# An antibody Fv against UPF0225 protein DZG00_07245

The target is DZG00_07245, a UPF0225 protein from Actinomycetes. Its site combines a loop carrying a tryptophan and several aspartates, strands displaying a phenylalanine among arginines, and an arginine from a helix.

Target sequence: MTRLTPAAPWSTPDDDAWCPCTSGDPYGACCGPLHRGDARAPTAERLMRSRFAAYSRGDAAYLARSWHPSTRPEEIELDASVRWFRLTIHRTSLGGLDDATGVVDFEAAFRQGGERGSQREASRFVRHAGSWTYLDAL

Starting Fv: VH: QVQLVQSGAEVKKPGASVKVSCKAFGYTFTDHYIHWVRQAPGQGLEWVGWINPKSGKTNYAQKFQGRVTMTRDTSISTAYMELSRLRSDDTAVYYCARNAFTSLAFDIWGQGTMVTVSS VL: DIQMTQSPSSVSASVGDRVTIACRASESVGVFLNWYQQRPGKAPQLLIYAIDFLQSGVPSRFSGSGSGTDFTLTINSLQPEDFATYYCQQAYVTSATFGGGTKLEIK

Computed backbone of the complex, before any changes:
Amino acid sequence: MTRLTPAAPWSTPDDDAWCPCTSGDPYGACCGPLHRGDARAPTAERLMRSRFAAYSRGDAAYLARSWHPSTRPEEIELDASVRWFRLTIHRTSLGGLDDATGVVDFEAAFRQGGERGSQREASRFVRHAGSWTYLDAL
Amino acid sequence: QVQLVQSGAEVKKPGASVKVSCKAFGYTFTDHYIHWVRQAPGQGLEWVGWINPKSGKTNYAQKFQGRVTMTRDTSISTAYMELSRLRSDDTAVYYCARNAFTSLAFDIWGQGTMVTVSS
Amino acid sequence: DIQMTQSPSSVSASVGDRVTIACRASESVGVFLNWYQQRPGKAPQLLIYAIDFLQSGVPSRFSGSGSGTDFTLTINSLQPEDFATYYCQQAYVTSATFGGGTKLEIK
Repeated sequence: MTRLTPAAPWSTPDDDAWCPCTSGDPYGACCGPLHRGDARAPTAERLMRSRFAAYSRGDAAYLARSWHPSTRPEEIELDASVRWFRLTIHRTSLGGLDDATGVVDFEAAFRQGGERGSQREASRFVRHAGSWTYLDAL
Repeated sequence: QVQLVQSGAEVKKPGASVKVSCKAFGYTFTDHYIHWVRQAPGQGLEWVGWINPKSGKTNYAQKFQGRVTMTRDTSISTAYMELSRLRSDDTAVYYCARNAFTSLAFDIWGQGTMVTVSS
Repeated sequence: DIQMTQSPSSVSASVGDRVTIACRASESVGVFLNWYQQRPGKAPQLLIYAIDFLQSGVPSRFSGSGSGTDFTLTINSLQPEDFATYYCQQAYVTSATFGGGTKLEIK
């Protein structure tokens, strides 16, 4: 834990920056509209990417509103010393345009204190009020 | 067997235009941006622009704005770069390169196309 | 535009030497810094992405380091096939920029 962690988001990418979700698209054509509330994620995978991008830029507000109310923590604390920089989606189960639930199996790469690491997780997603939300880790 | 194969060398006079092709093999052409990068003899790499093969949208370096046009034909998995009003300092090898969406790097490069502009 | 400055522009070294190449960005590019190797007469090839991740097939004698604006490529125990030109490149914005290159020559 860094003693200098700021309370606000660390950065807001320009729309012409590469999206932090590592999809290979610009932010404005990928996660930007979702973060701004101009669009909703059409699939669980797209929501997962938008949440990864939110972690990488320190956007706790977006994480909160994309979290299912039944599992959302009272406070979301982000550690600025953890720099998320690559997301690999290994597989999805359901989570499509017409599905009510989905699972995304992913690997997230990060740096902290000059060290590299990664986290493998399968996360559950469900629709809440018509929008995809993060439920929990399996 | 993922590769990009470019059209052959071109010799042009000042004021002419050149159109270089870049054909993709072994992957879904529309999933990756194509960048164009040039290298004058003995010089470094200079980014020219990109095209999104899915939408056809482009972005050009300011230096080339108004002289370069990038297009693609998705039915044959081919990207094109056309440079007009050629000058002798446009003499270079022109590369196409694929943007790797997971590493944000140019992971596959074409073999290059030499364009020589001389009187 | 994000400007990338490499140094040195050339270096002479012997097989077995350790060589370092510096790259500086005019503003922070975060972790979005790539390195390419270009052998004479060939297209560039991706060597390292995201500061220090080796592309598949790249020998472990290559390493990258740095943060923010200052980056380094290191070759430990130089081999004959390593005599080439090396370029850094920022991948923070979609309009890529490259360093000026560093030519590594045999002494």

HC and LC mark the binder's heavy and light chains, each numbered sequentially rather than by an antibody scheme. All structures and binding effects here are computed estimates that experiments would have to confirm. Each round is compared with the reference, meaning the best design so far.

## HC loops, LC CDR1 and CDR3, and the framework

In round 1, taken as a set, HC Y33I/L104F with LC Y49K is predicted to disfavor binding. Neither this variant nor the starting Fv can be placed reliably on the target, so contacts cannot explain the drop.

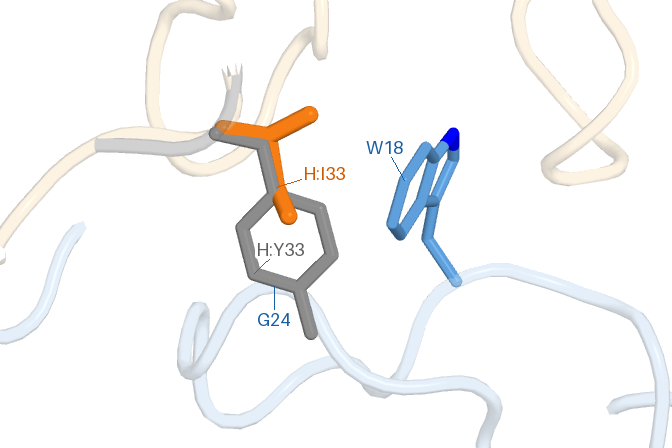
HC Y33I near target Trp18 and Gly24, with the old binder laid onto the new pose (old side chain gray, new orange, target blue). Only one of the repeated predictions is pictured each time, with dashes for its possible hydrogen bonds; the discussion ignores those that don't recur across predictions.

If we introduce LC A91G/T94L in round 2, we can expect looser binding. CDR3 gains a flexible glycine and loses a hydroxyl, but there is still no trustworthy pose to interpret.

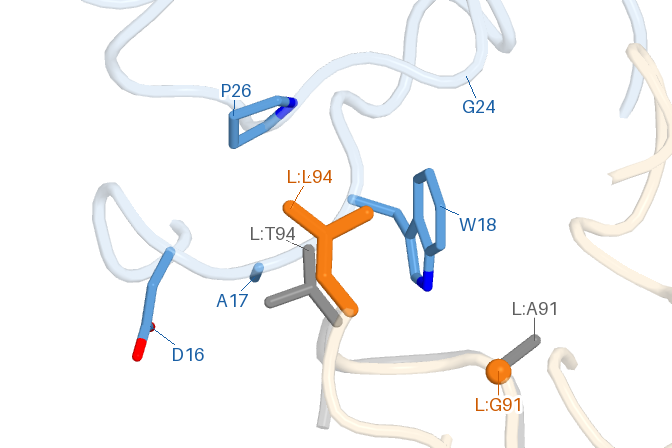
LC A91G/T94L with target Asp16, Ala17, Trp18, Gly24 and Pro26.

Round 3, the CDR1 and framework pair LC V31K/Y49Q, weakens predicted binding. Lysine may be unwelcome at an arginine-rich site, though the uncertain placement makes that a guess. The starting Fv remains the reference.

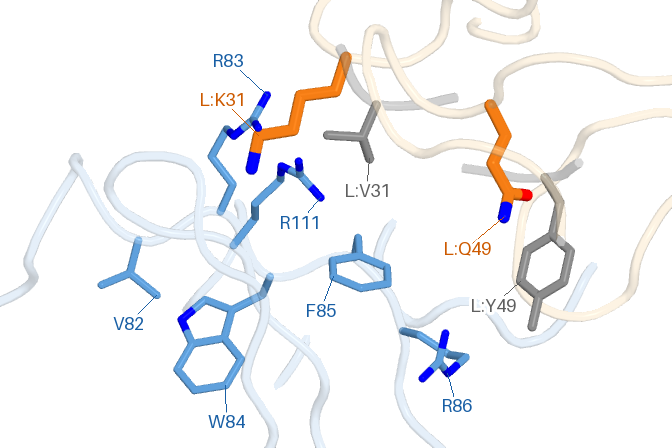
LC V31K/Y49Q with target Arg83, Phe85, Arg86 and Arg111.

## LC CDR2 and HC CDR3

Following LC F53I in round 4, predicted binding is enhanced, and this variant becomes the reference. The model now gives a credible pose, with LC Ile53 against target Phe85 and Arg116. A compact, branched hydrophobe probably fits there more easily than an aromatic ring.

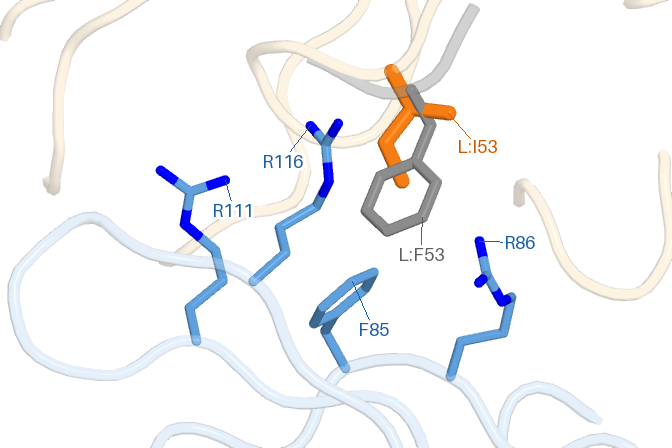
LC F53I with target Phe85, Arg86, Arg111 and Arg116.

For the binder in complex with the target, round 5's HC T102G is computed to be affinity-neutral. Threonine only grazes target Thr22 and Arg86, whereas glycine makes a main-chain hydrogen bond with Thr22. HC Leu104 also reaches target Thr22, and LC Tyr49 hydrogen-bonds to target Arg86. These additions bring no clear benefit, and the reference stays.

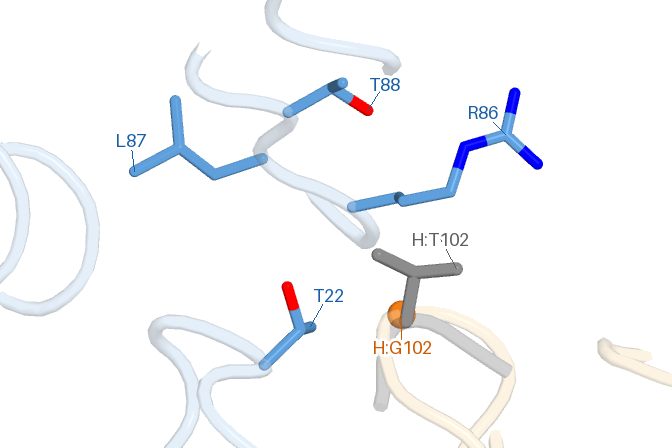
HC T102G with target Thr22, Arg86, Leu87 and Thr88.

## Around the target's tryptophan loop

Taken together, round 6's HC N99Y/F101T and LC T94Y are predicted to disfavor binding strongly. In the reference, HC Asn99 rests on target Trp18, while HC Phe101 merely brushes the loop. LC Thr94 lies against target Trp18 and Pro26 and bonds to the Asp16 backbone through both main chain and hydroxyl. The variant has no dependable pose. Losing that hydroxyl may contribute, but the substitutions cannot be separated.

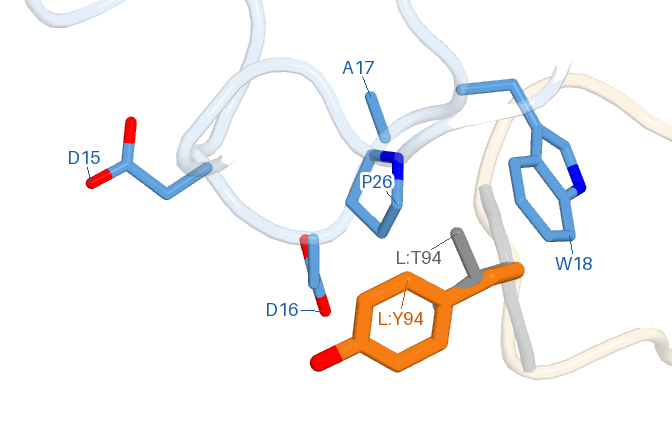
LC T94Y with target Asp15, Asp16, Ala17, Trp18 and Pro26.

If we introduce HC Y33F with LC Y49F/Y92P in round 7, the model gives much looser binding and an uncertain pose. HC Phe33 lacks the hydroxyl that bonds to target Asp25. Proline has no amide hydrogen and restricts the backbone, which could upset the main-chain pairing of LC Tyr92 with target Trp18. LC Tyr49 has only a glancing contact with target Arg86 to lose.

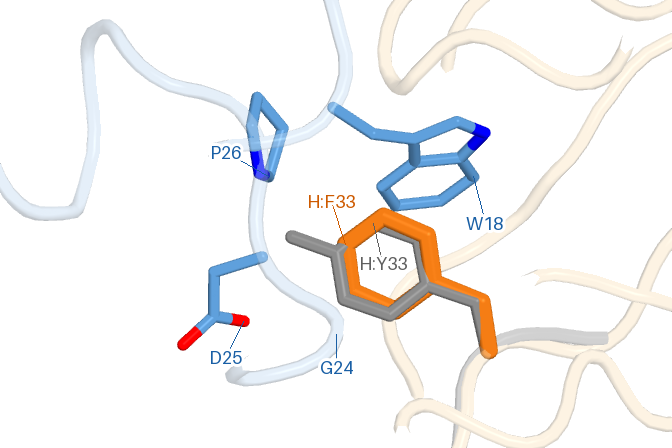
HC Y33F, with the variant laid onto the earlier pose, beside target Trp18, Gly24, Asp25 and Pro26.

Round 8's CDR3 combination, HC N99M/L104G with LC T94L, greatly weakens predicted binding. All the replaced residues touch target Trp18, and the variant no longer docks convincingly. Glycine removes a hydrophobic side chain and leucine a hydrogen-bond donor, so both packing and polar anchoring may suffer.

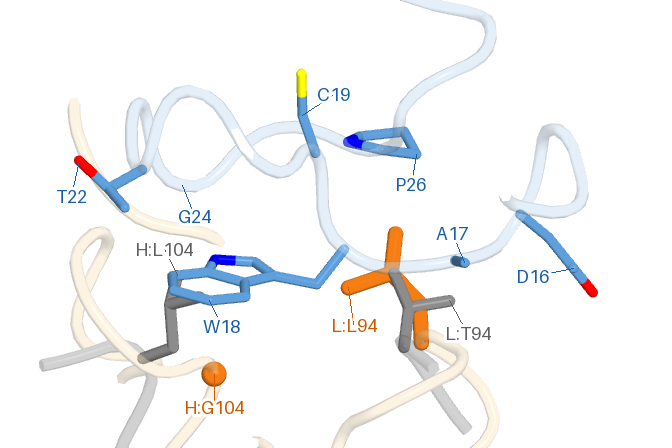
LC T94L and HC L104G with target Asp16, Trp18, Thr22 and Pro26.

Following LC T94F alone in round 9, predicted binding is sharply reduced and the pose becomes unreliable. This isolates the position. Threonine seems suited to it because it packs against target Trp18 and Pro26 while offering a hydroxyl to the Asp16 backbone, which phenylalanine cannot do.

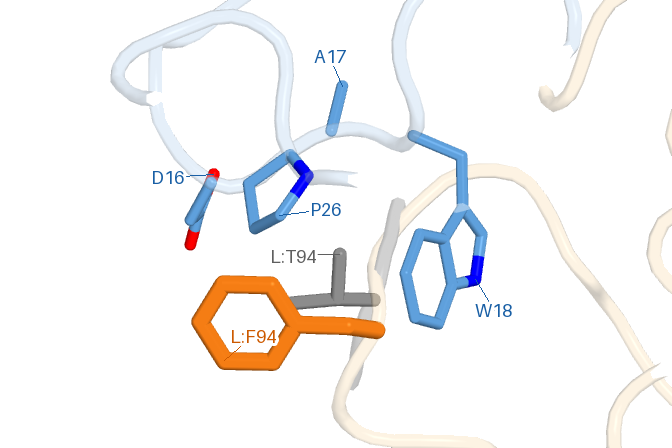
LC T94F with target Asp16, Ala17, Trp18 and Pro26.

In the modelled complex, round 10's HC Y33R with LC T94F is strongly affinity-reducing, again without a reliable pose. Arginine replaces a ring that lies on target Trp18, Asp25 and Pro26, but LC T94F could account for the drop by itself. The round 4 design remains the reference.

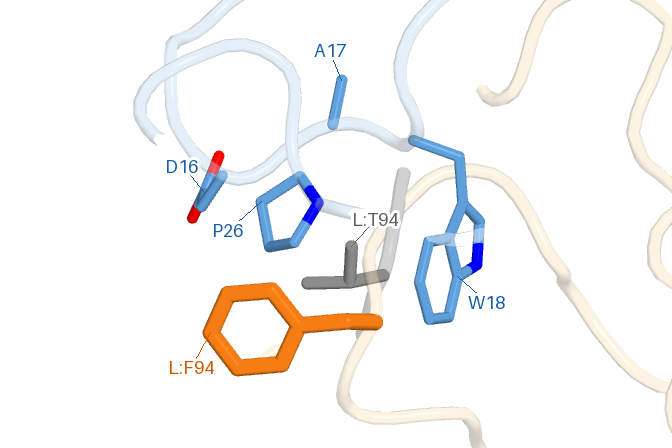
The LC T94F substitution beside target Asp16, Ala17, Trp18 and Pro26.

## The target's strands and loop

Taken as a pair, HC N99F and LC V31D in round 11 are predicted to favor binding strongly, and both carry forward. LC Asp31 keeps valine's contact with target Phe85 and adds salt bridges to Arg83 and Arg111, while LC Ile51 now also meets target Arg111. HC Phe99 presents a broader, aromatic face to target Trp18, and HC Leu104 shifts from that tryptophan to target Thr22. Charge pairing and aromatic packing are both plausible causes.

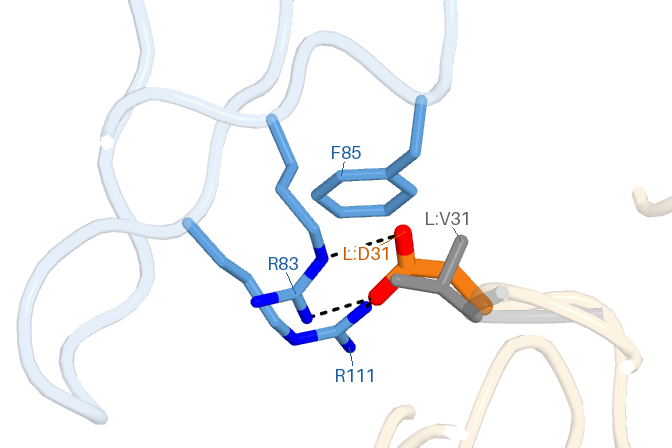
LC V31D with target Arg83, Phe85 and Arg111.

If we introduce LC T94F on this new reference in round 12, we can expect looser binding. This time the pose holds. Phenylalanine keeps the packing and the main-chain bond to target Asp16, but the hydroxyl's bond disappears, as does the backbone bond from LC Val93 to target Trp18. Added contact with Asp16 apparently cannot compensate, so threonine stays.

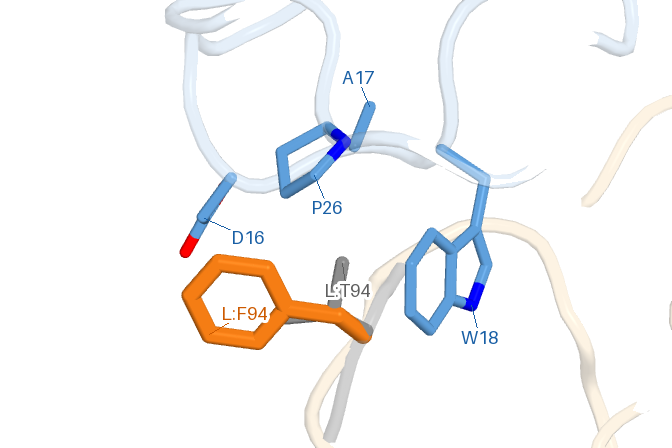
LC T94F among target Asp16, Ala17, Trp18 and Pro26.

## The CDR3 loops and neighboring LC positions

Round 13's CDR3 set, HC F101E/T102G with LC V93M, strengthens predicted binding and becomes the reference. HC Glu101 replaces a barely engaged ring, contacting target Ser23 and forming a salt bridge with Arg49. HC Gly102 bonds to the backbone of target Thr22. LC Met93 keeps valine's contacts and extends to target Asp14 and Asp16. The glycine was neutral in round 5, which points toward the other substitutions, although the background differs.

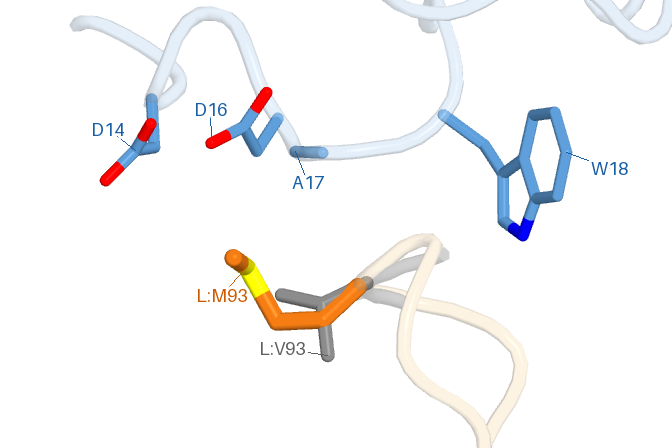
LC V93M with target Asp14, Asp16, Ala17 and Trp18.

Following HC E101K with LC M93K in round 14, predicted binding is essentially unaltered, and neither is kept. Both lysines preserve the local packing. The salt bridge to target Arg49 goes, but LC Lys93 forms one with target Asp14, and HC Trp50 meets target Trp18 and Pro26. Gains and losses may cancel, or these bridges may matter little.

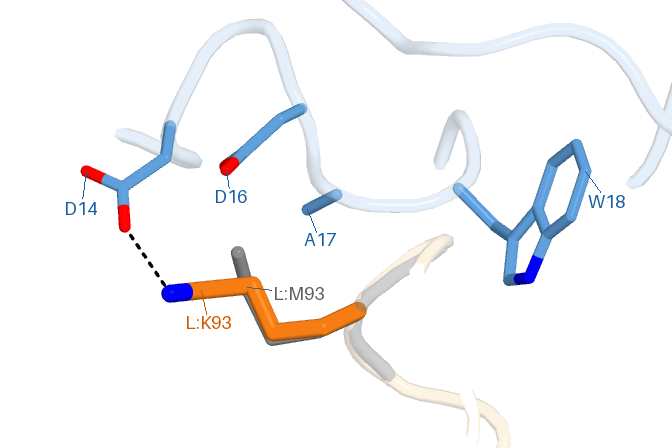
LC M93K with target Asp14, Asp16, Ala17 and Trp18.

For the bound Fv, round 15's HC F99Y with LC A50I/Y92V is computed to be affinity-reducing and is dropped. HC Tyr99 keeps target Trp18 but loses Gly24, LC Val92 loses target Ala17, and LC Ile50 adds bulk without new partners. The hydrogen bonds from HC Gly102 to target Thr22 and from LC Tyr49 to target Arg86 also vanish. The larger side chains may be nudging the interface out of register.

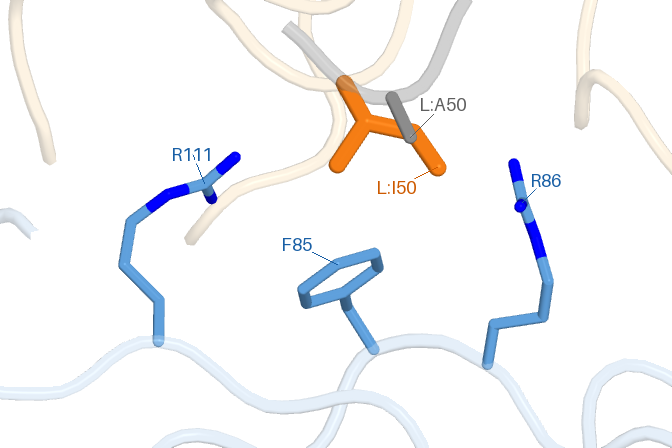
LC A50I with target Phe85, Arg86 and Arg111.

Taken together, HC G102N and LC Y92L in round 16 appear binding-neutral in the model, so the reference stands. HC Asn102 adds contact with target Arg86 and Thr88, while LC Leu92 gives up target Ala17. Their main-chain bonds to target Thr22 and Trp18 survive, suggesting some freedom in the side chains.

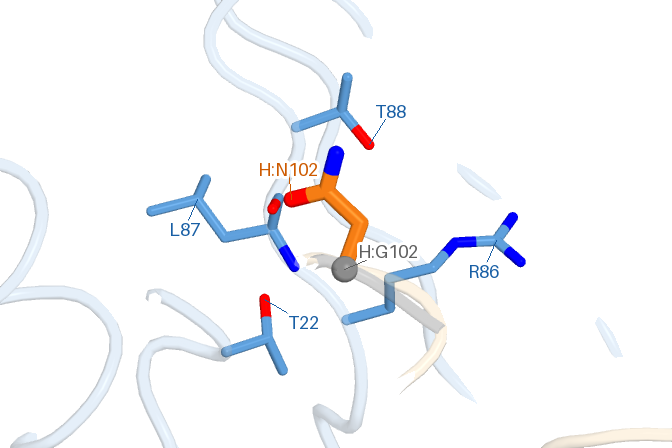
HC G102N with target Thr22, Arg86, Leu87 and Thr88.

If we introduce LC Y49M in round 17, we can expect steady binding. This framework tyrosine leans on target Arg86 and hydrogen-bonds to it, whereas methionine hardly reaches it. A new bond from the HC Gly102 backbone to that arginine, plus HC Trp50 touching target Pro26, may make up the difference. The tyrosine is retained.

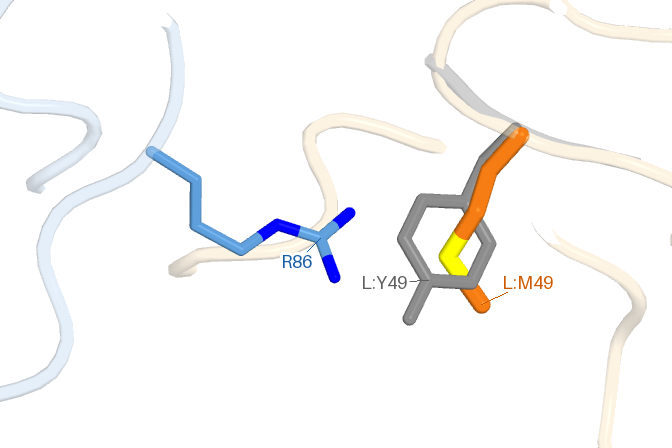
LC Y49M with target Arg86.

## The whole interface

The best design is that of round 13, carrying HC N99F/F101E/T102G and LC V31D/F53I/V93M. It is predicted to bind far better than the start, and its interface is modelled with confidence.

Final Fv: VH: QVQLVQSGAEVKKPGASVKVSCKAFGYTFTDHYIHWVRQAPGQGLEWVGWINPKSGKTNYAQKFQGRVTMTRDTSISTAYMELSRLRSDDTAVYYCARFAEGSLAFDIWGQGTMVTVSS VL: DIQMTQSPSSVSASVGDRVTIACRASESVGDFLNWYQQRPGKAPQLLIYAIDILQSGVPSRFSGSGSGTDFTLTINSLQPEDFATYYCQQAYMTSATFGGGTKLEIK

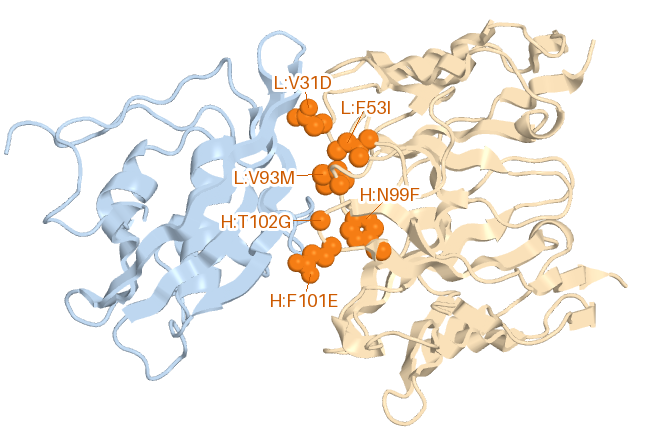
The final complex, with the target pale blue, the binder pale orange and side chains that differ from the start as orange spheres.

At the target's loop, the predictions favor surrounding Trp18 with HC Tyr33, His35 and Phe99, with the tyrosine hydroxyl reaching target Asp25. LC positions 92 to 94 hold this loop through backbone hydrogen bonds, and the small, hydroxyl-bearing LC Thr94 is the best-supported preference.

At the strands, they favor compact hydrophobes, LC Ala50 and Ile53, against target Phe85, and carboxylates, LC Asp31 and Asp52, facing the cluster of target Arg83, Arg111 and Arg116. HC 101 and 102 and LC 93 accept some variety, and leucine at LC 92 and methionine at LC 49 are tolerated.

The predictions argue most directly against phenylalanine at LC 53 or 94. On the weaker evidence of combined substitutions, they also discourage other bulky residues at LC 94, proline at LC 92, lysine at LC 31, extra bulk at LC 50, and replacing HC Tyr33 or Leu104.